User: The target is a DUF4279 domain-containing protein from Chryseobacterium, possibly just one domain of it: MTEYILKIEASKQFFPQITSVLGIEPSKTDYAWELSIKENDEVFTKAIPYFISLIEHKRSELEKIGITGGSVSVWLYKVYIGQCNMEFSPAEMKLLSDHDITLCVSCWEDVKDDQVEKNR

The starting minibinder is: QPDEDRVAELIAVAARNTAATRDEIERAIIAYVEEHPEEFGPPSREIQFLIQQVKRAVIARLRQ

Co-folded model of the target and the binder:
Amino acid sequence: MTEYILKIEASKQFFPQITSVLGIEPSKTDYAWELSIKENDEVFTKAIPYFISLIEHKRSELEKIGITGGSVSVWLYKVYIGQCNMEFSPAEMKLLSDHDITLCVSCWEDVKDDQVEKNR
Amino acid sequence: QPDEDRVAELIAVAARNTAATRDEIERAIIAYVEEHPEEFGPPSREIQFLIQQVKRAVIARLRQ
């Protein structure tokens, strides 16, 4: 399973204001304000440009409610079996860099499917 | 500095012999973090990495 997440760390009292500024409901608010795009979603391969497009015109409004560039990040969550391969294009890296957004990667191996061989 | 192993043990003991999903384990870790702001501080990217590390450690303990 692979997922891209726009994450905004803030006190939970600010989450309605973040939603109002961005004009989009979060997918999850357990810890941070999060908007998730999963690998089966239509825009998955365009997640980084999409997230940038949501925030680049709203930076001023976000700053007025205390949301700085350091509080906004993009995460890639990946749970894999055996091998994990990832690619980030120069265009994606430039978009992140130009907008001062950190890409965070959280990968872990799921080992439970490794119990396939029984004839030993 | 938060003690990842202690938190993982606390959550694993509470979740042992339940049908807790990975998401339920993560929410339990988040609840613990938010109940202890003196240990974890305000919301931050660093604590989000910690939450993922603790979740992995909880799942590993539950498999034993």

Where do they meet?

Reply: The binder's second and third helices, with their connecting loop, cover target strands bearing Trp75 and Trp108 and a loop bearing Asp30 and Tyr31. All structures and binding changes here come from computation, not experiment.

User: What happens with E34L, P42L and S44D together? The binder's Glu34 forms a salt bridge with target Lys12, while Pro42 grazes target Tyr31 and Ser44 makes a backbone hydrogen bond to it.

Reply: The modelled interaction gets much weaker, and the variant has no reliable placement. Losing the salt bridge may contribute, but the three effects cannot be separated.

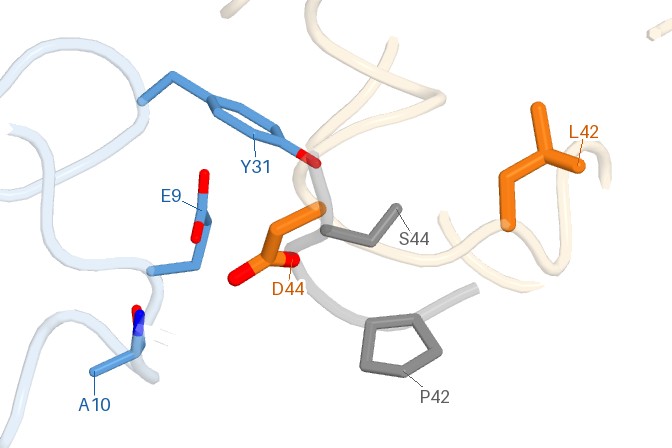
S44D and P42L overlaid on the parent's pose near target Glu9, Ala10 and Tyr31, with old side chains gray, new ones orange and target residues blue. These views use one predicted model apiece and draw its polar contacts as dashes; the discussion ignores those that don't recur across predictions.

User: And R22P? Binder Arg22, early in the second helix, pairs with target Asp110.

Reply: This strengthens the modelled interaction, and the variant becomes the parent sequence. Pro22 makes no lasting contact; elsewhere, binder Gln52 gains target Tyr77 and binder Pro43 leaves target Ala10. Proline often suits a helix's first turn, so it may help through the binder's shape.

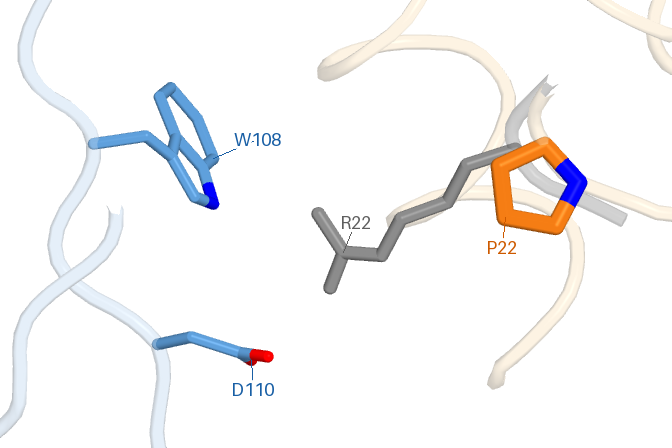
R22P with target Trp108 and Asp110.

User: What about A57Q, in the third helix? Binder Ala57 has no consistent target contact.

Reply: The modelled interaction is essentially unchanged, so the parent sequence stays. Gln57 does not engage the target either, which probably explains it.

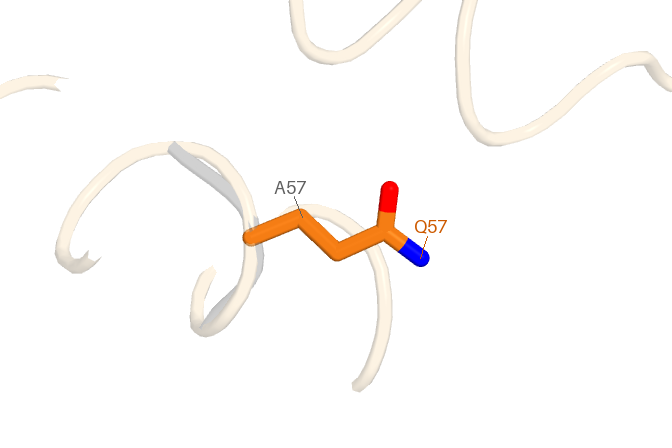
A57Q, with no target residue close enough to draw.

User: Consider E26L, R45I and Q48L. Binder Glu26 pairs with target Lys28. Arg45 hydrogen-bonds to the target's Gly70 backbone and rests on Trp75 and Thr102. Gln48 hydrogen-bonds to the target's Lys7 and Glu9, and lies against Lys7, Tyr31 and Trp75.

Reply: The modelled interaction weakens greatly, leaving no trustworthy arrangement. Hydrophobic side chains cannot supply those polar bonds, a plausible cause, though no single replacement can be blamed.

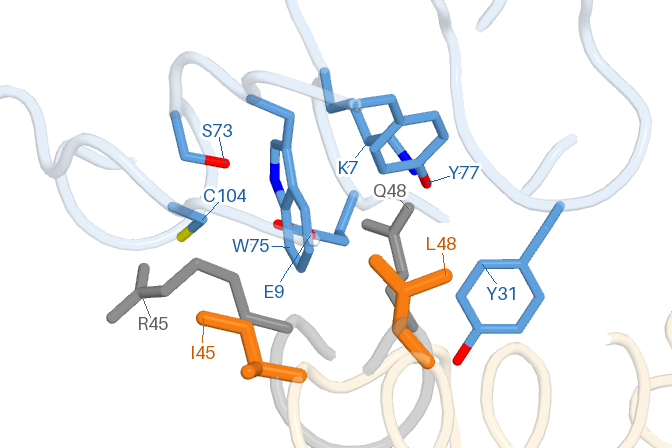
R45I and Q48L overlaid on the parent's pose, with target residues including Lys7, Glu9, Tyr31 and Trp75.

User: What does E34A do alone, at the second-helix glutamate that pairs with target Lys12?

Reply: It weakens the modelled interaction. Ala34 is short and uncharged and keeps no steady contact, suggesting that the salt bridge is useful.

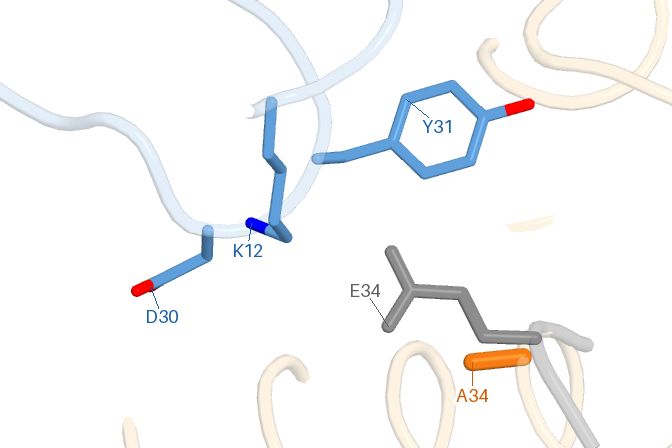
E34A with target Lys12, Asp30 and Tyr31.

User: How do F49L, R56H and I59M fare in the third helix? Binder Phe49 rests on target Trp75 and Cys104, Arg56 rests on target Trp108, and Ile59 has no regular partner.

Reply: The modelled interaction gets stronger, and all three enter the parent sequence. Leu49 keeps only Trp75, His56 keeps Trp108 and adds a hydrogen bond to target Ser106, and Met59 has no steady contact. Binder Pro43 regains target Ala10, and binder Gln52 gains Trp75. Histidine's ability to both pack and hydrogen-bond may help, but the credit belongs to the group.

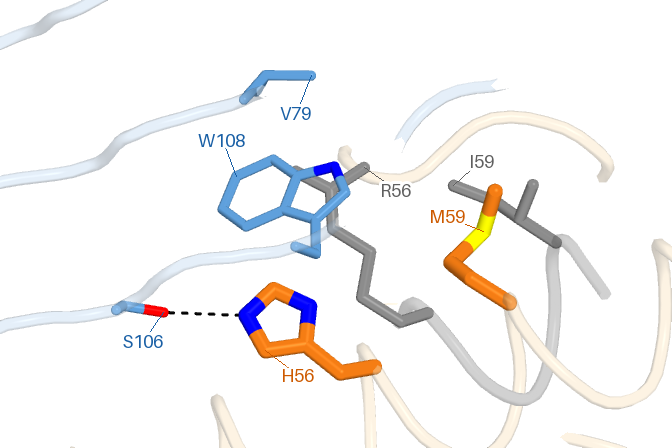
R56H and I59M with target Val79, Ser106 and Trp108.

User: What about Q48M? Binder Gln48 still hydrogen-bonds to target Lys7 and Glu9 and touches Tyr31 and Trp75.

Reply: A weaker modelled interaction results. Met48 lies against all four but loses both hydrogen bonds. Binder Pro43 leaves target Glu9 and Ala10, although binder Arg45 gains a backbone hydrogen bond to Glu9 and binder Glu34 meets Tyr31. Nonpolar packing seems a poor substitute for a polar bond beside these charges.

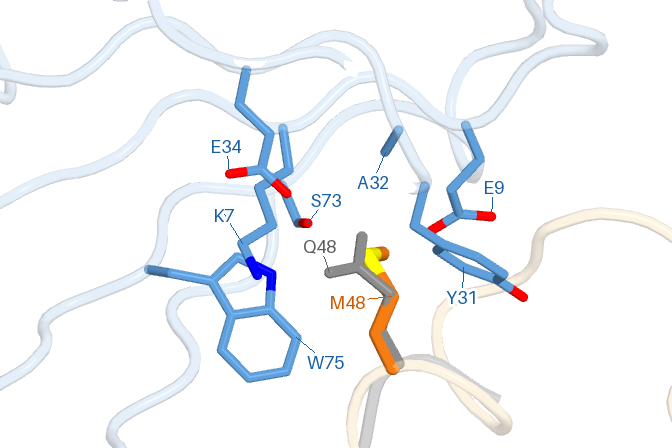
Q48M with target residues including Lys7, Glu9, Tyr31 and Trp75.

User: Take E26A, R27E and P43Q. Binder Glu26 and Arg27 form salt bridges with target Lys28 and Asp30, respectively, and Pro43 sits against target Glu9, Ala10 and Tyr31.

Reply: The modelled interaction is far weaker, with no dependable binding position. Removing one charge pair, making another repulsive and loosening the loop could each contribute.

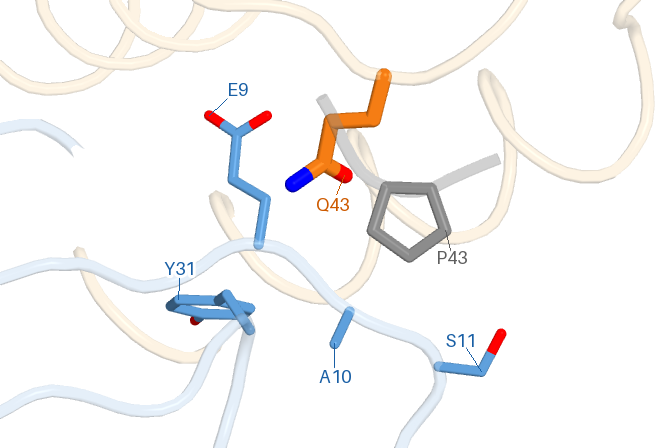
P43Q with target Glu9, Ala10, Ser11 and Tyr31.

User: And V7T? Binder Val7 is in the first helix, without regular target contact.

Reply: The modelled interaction holds about level, and the parent sequence keeps valine. Thr7 is similar in shape and also stays off the target, so little change makes sense.

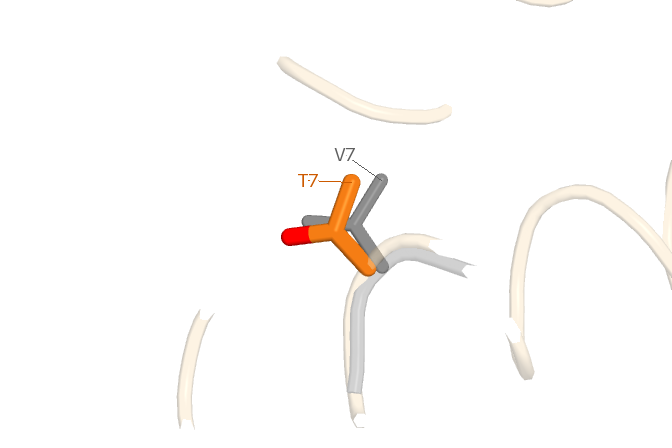
V7T, with no target residue near enough to show.

User: What about L50I? Binder Leu50 is in the third helix and has no stable partner on the target.

Reply: There is no appreciable change in the modelled interaction, and leucine stays. Ile50 finds no partner either, so the altered branching apparently matters little.

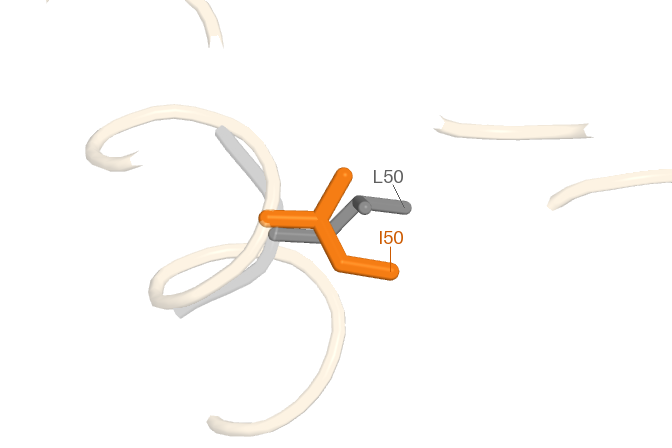
L50I, with no target residue within drawing range.

User: What does P43V do alone? That binder loop proline touches target Glu9, Ala10 and Tyr31.

Reply: It makes the modelled interaction much weaker, and no convincing pose emerges. Valine is similarly small and nonpolar, so proline's ring and constrained backbone are probably what matter. That would also fit the variant containing P43Q.

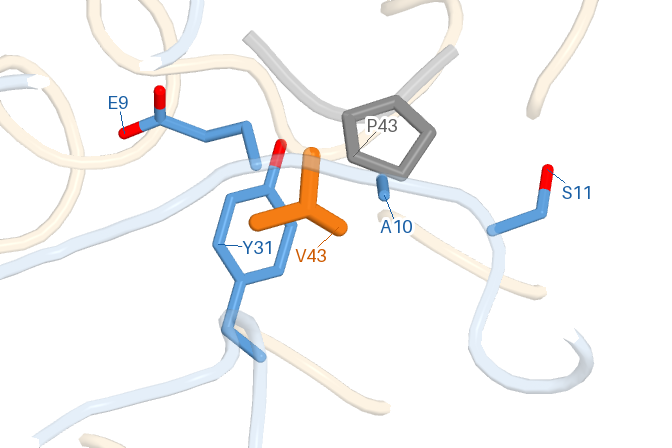
P43V overlaid on the parent's pose, with target Glu9, Ala10, Ser11 and Tyr31.

User: How about E26D, E34L and P42R? Binder Glu26 and Glu34 pair with target Lys28 and Lys12, and Pro42 brushes target Tyr31.

Reply: Together they weaken the modelled interaction sharply. Asp26 keeps its salt bridge, Leu34 trades Lys12 for packing on Tyr31, and Arg42 only skims Tyr31. The lost charge pair echoes E34A, and removing a loop proline may add to the cost, but neither is isolated here.

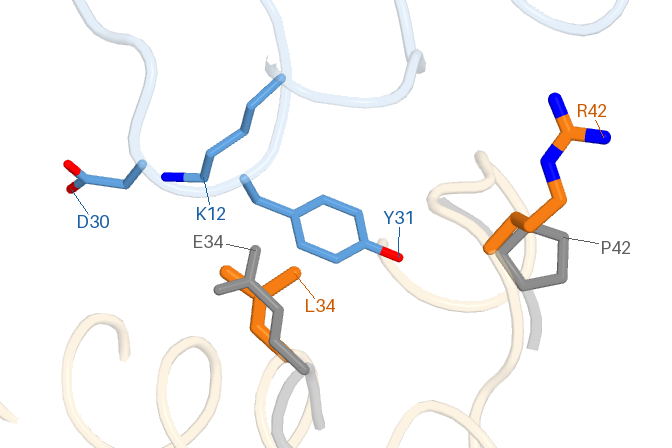
E34L and P42R with target Lys12, Asp30 and Tyr31.

User: And Q48S? The binder's glutamine hydrogen-bonds to target Lys7 and Glu9, with packing on Lys7, Tyr31 and Trp75.

Reply: The modelled interaction becomes stronger, and Ser48 joins the parent sequence. It keeps the Glu9 hydrogen bond and the Trp75 contact. Binder Arg45 gains a hydrogen bond to target Thr102, while binder Pro43 loses Tyr31 and binder Gln52 loses a hydrogen bond to target Tyr77. Serine may fit more easily while still bonding to Glu9, which the methionine side chain does not do.

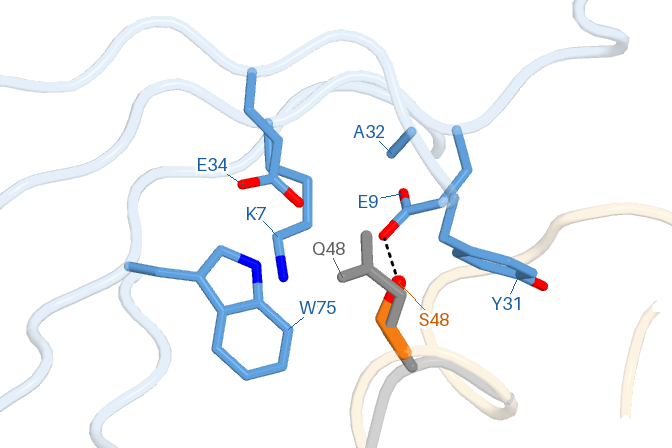
Q48S with target residues including Lys7, Glu9, Tyr31 and Trp75.

User: What about E26L alone? Binder Glu26 pairs with target Lys28 but also lies near the binder's own negative Glu34.

Reply: The modelled interaction gets weaker. Leu26 scarcely reaches Lys28, and binder Arg27 leaves target Asp30, although binder Gln52 gains a hydrogen bond and packing with target Ser106. The salt bridge seems worth more than any relief from like-charge repulsion.

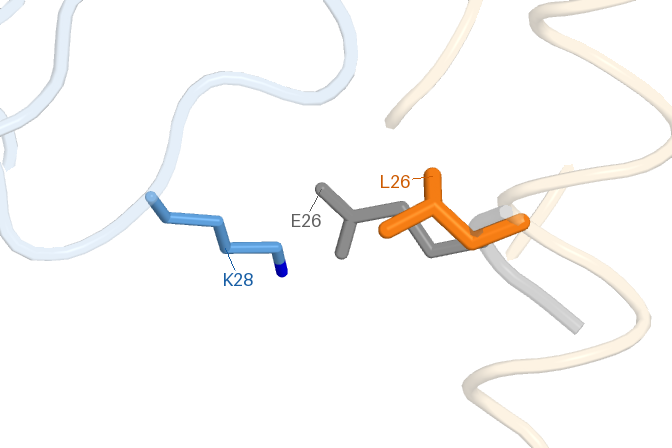
E26L with target Lys28.

User: Consider R27Q, E34D and R63V. Binder Arg27 rests on target Asp30, Glu34 pairs with target Lys12, and Arg63 touches target Val111.

Reply: This combination yields a weaker modelled interaction. Gln27 hydrogen-bonds to Asp30 and Val63 keeps Val111, while binder Gln52 bonds to target Tyr77 and binder His56 packs against target Ser106. Asp34, however, only grazes Lys12, Asp30 and Tyr31. It may be too short for the salt bridge, though the other replacements could also matter.

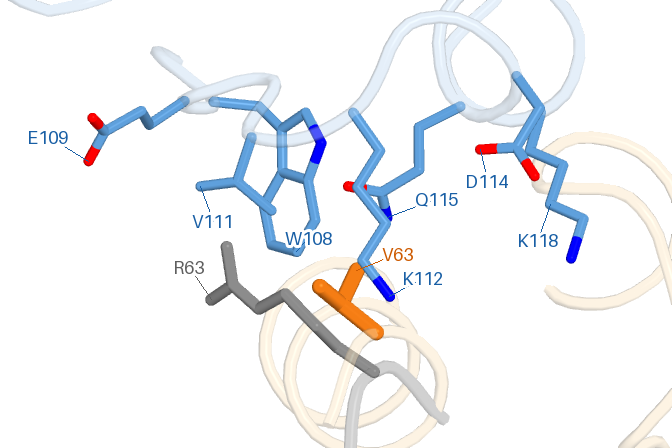
R63V with target residues including Trp108, Glu109 and Val111.

User: What does S44A do? Binder Ser44, in the loop, makes a backbone hydrogen bond to target Tyr31.

Reply: It leaves the modelled interaction weaker. Ala44 retains that bond, so the contacts offer no explanation. Serine's hydroxyl might help organize the start of the third helix.

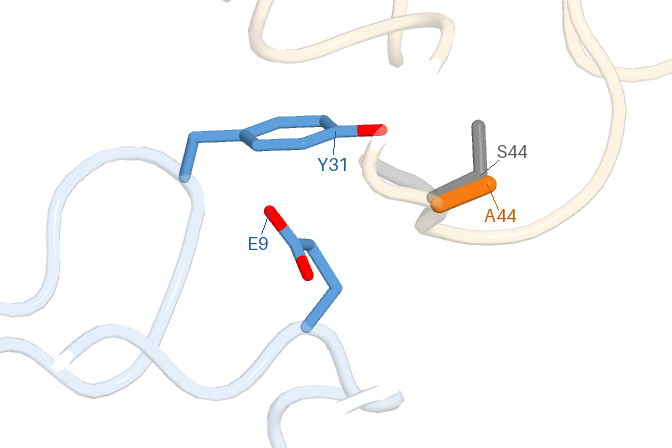
S44A with target Glu9 and Tyr31.

User: And L49Y? Binder Leu49 lies against target Trp75.

Reply: The modelled interaction weakens, even though Tyr49 touches both Trp75 and target Cys104, as phenylalanine does in the starting design. An aromatic ring may fit less comfortably here than leucine, which would be consistent with the variant containing F49L.

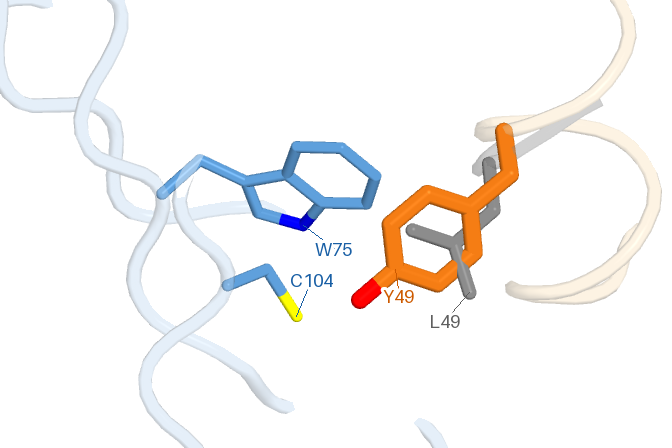
L49Y with target Trp75 and Cys104.

User: What about I51V? Binder Ile51, in the third helix, packs against target Tyr31.

Reply: Here the modelled interaction gets weaker. Val51 has no lasting contact, and although binder Gln52 gains a hydrogen bond to target Tyr77, that does not compensate. Valine, one carbon smaller, probably falls short of the Tyr31 ring.

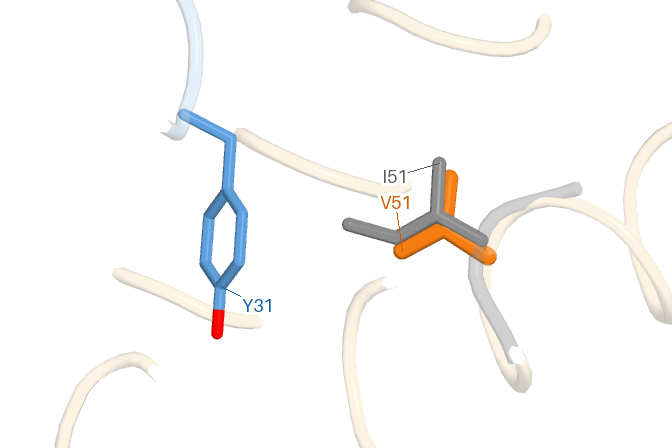
I51V with target Tyr31.

User: Which design comes out best overall?

Reply: The one carrying R22P, Q48S, F49L, R56H and I59M: QPDEDRVAELIAVAARNTAATPDEIERAIIAYVEEHPEEFGPPSREISLLIQQVKHAVMARLRQ

Its modelled interaction is much stronger than the starting design's, and its interface is predicted with confidence.

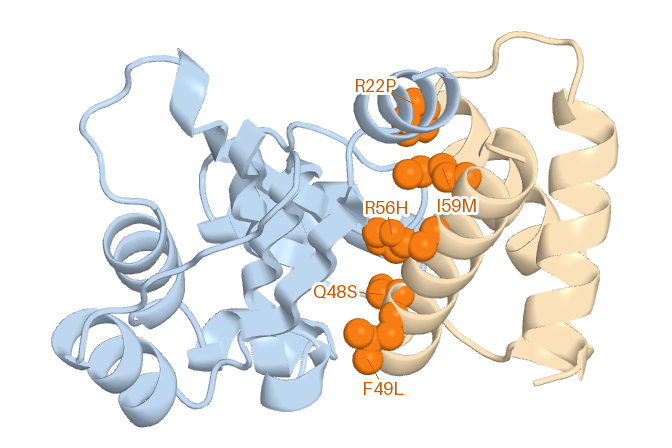
The final complex, with the target pale blue, the binder pale orange and side chains that differ from the start as orange spheres.

User: So what does this target want from a binder?

Reply: The predictions favor glutamates at binder positions 26 and 34, opposite target Lys28 and Lys12, and hydrophobic cover for target Tyr31 from binder Ile30, Ile47 and Ile51, though only the last is varied here. They favor Pro43 against target Glu9 and Ala10, followed by Ser44, and a small polar residue at 48 that hydrogen-bonds to Glu9. Proline is also preferred to arginine at 22, without steady target contact.

Along the target's strands, binder Leu49 and Gln52 cover Trp75, Arg45 bonds to Thr102, and His56 bonds to Ser106 while sharing Trp108 with Met59. These contacts belong to the best design, but of these residues only Leu49 has support from a single replacement.

The predictions argue against removing either glutamate's charge, replacing Pro43, shortening Ile51, or putting alanine at 44, methionine at 48 or tyrosine at 49. The replacements at 7, 50 and 57, off the interface, make little predicted difference.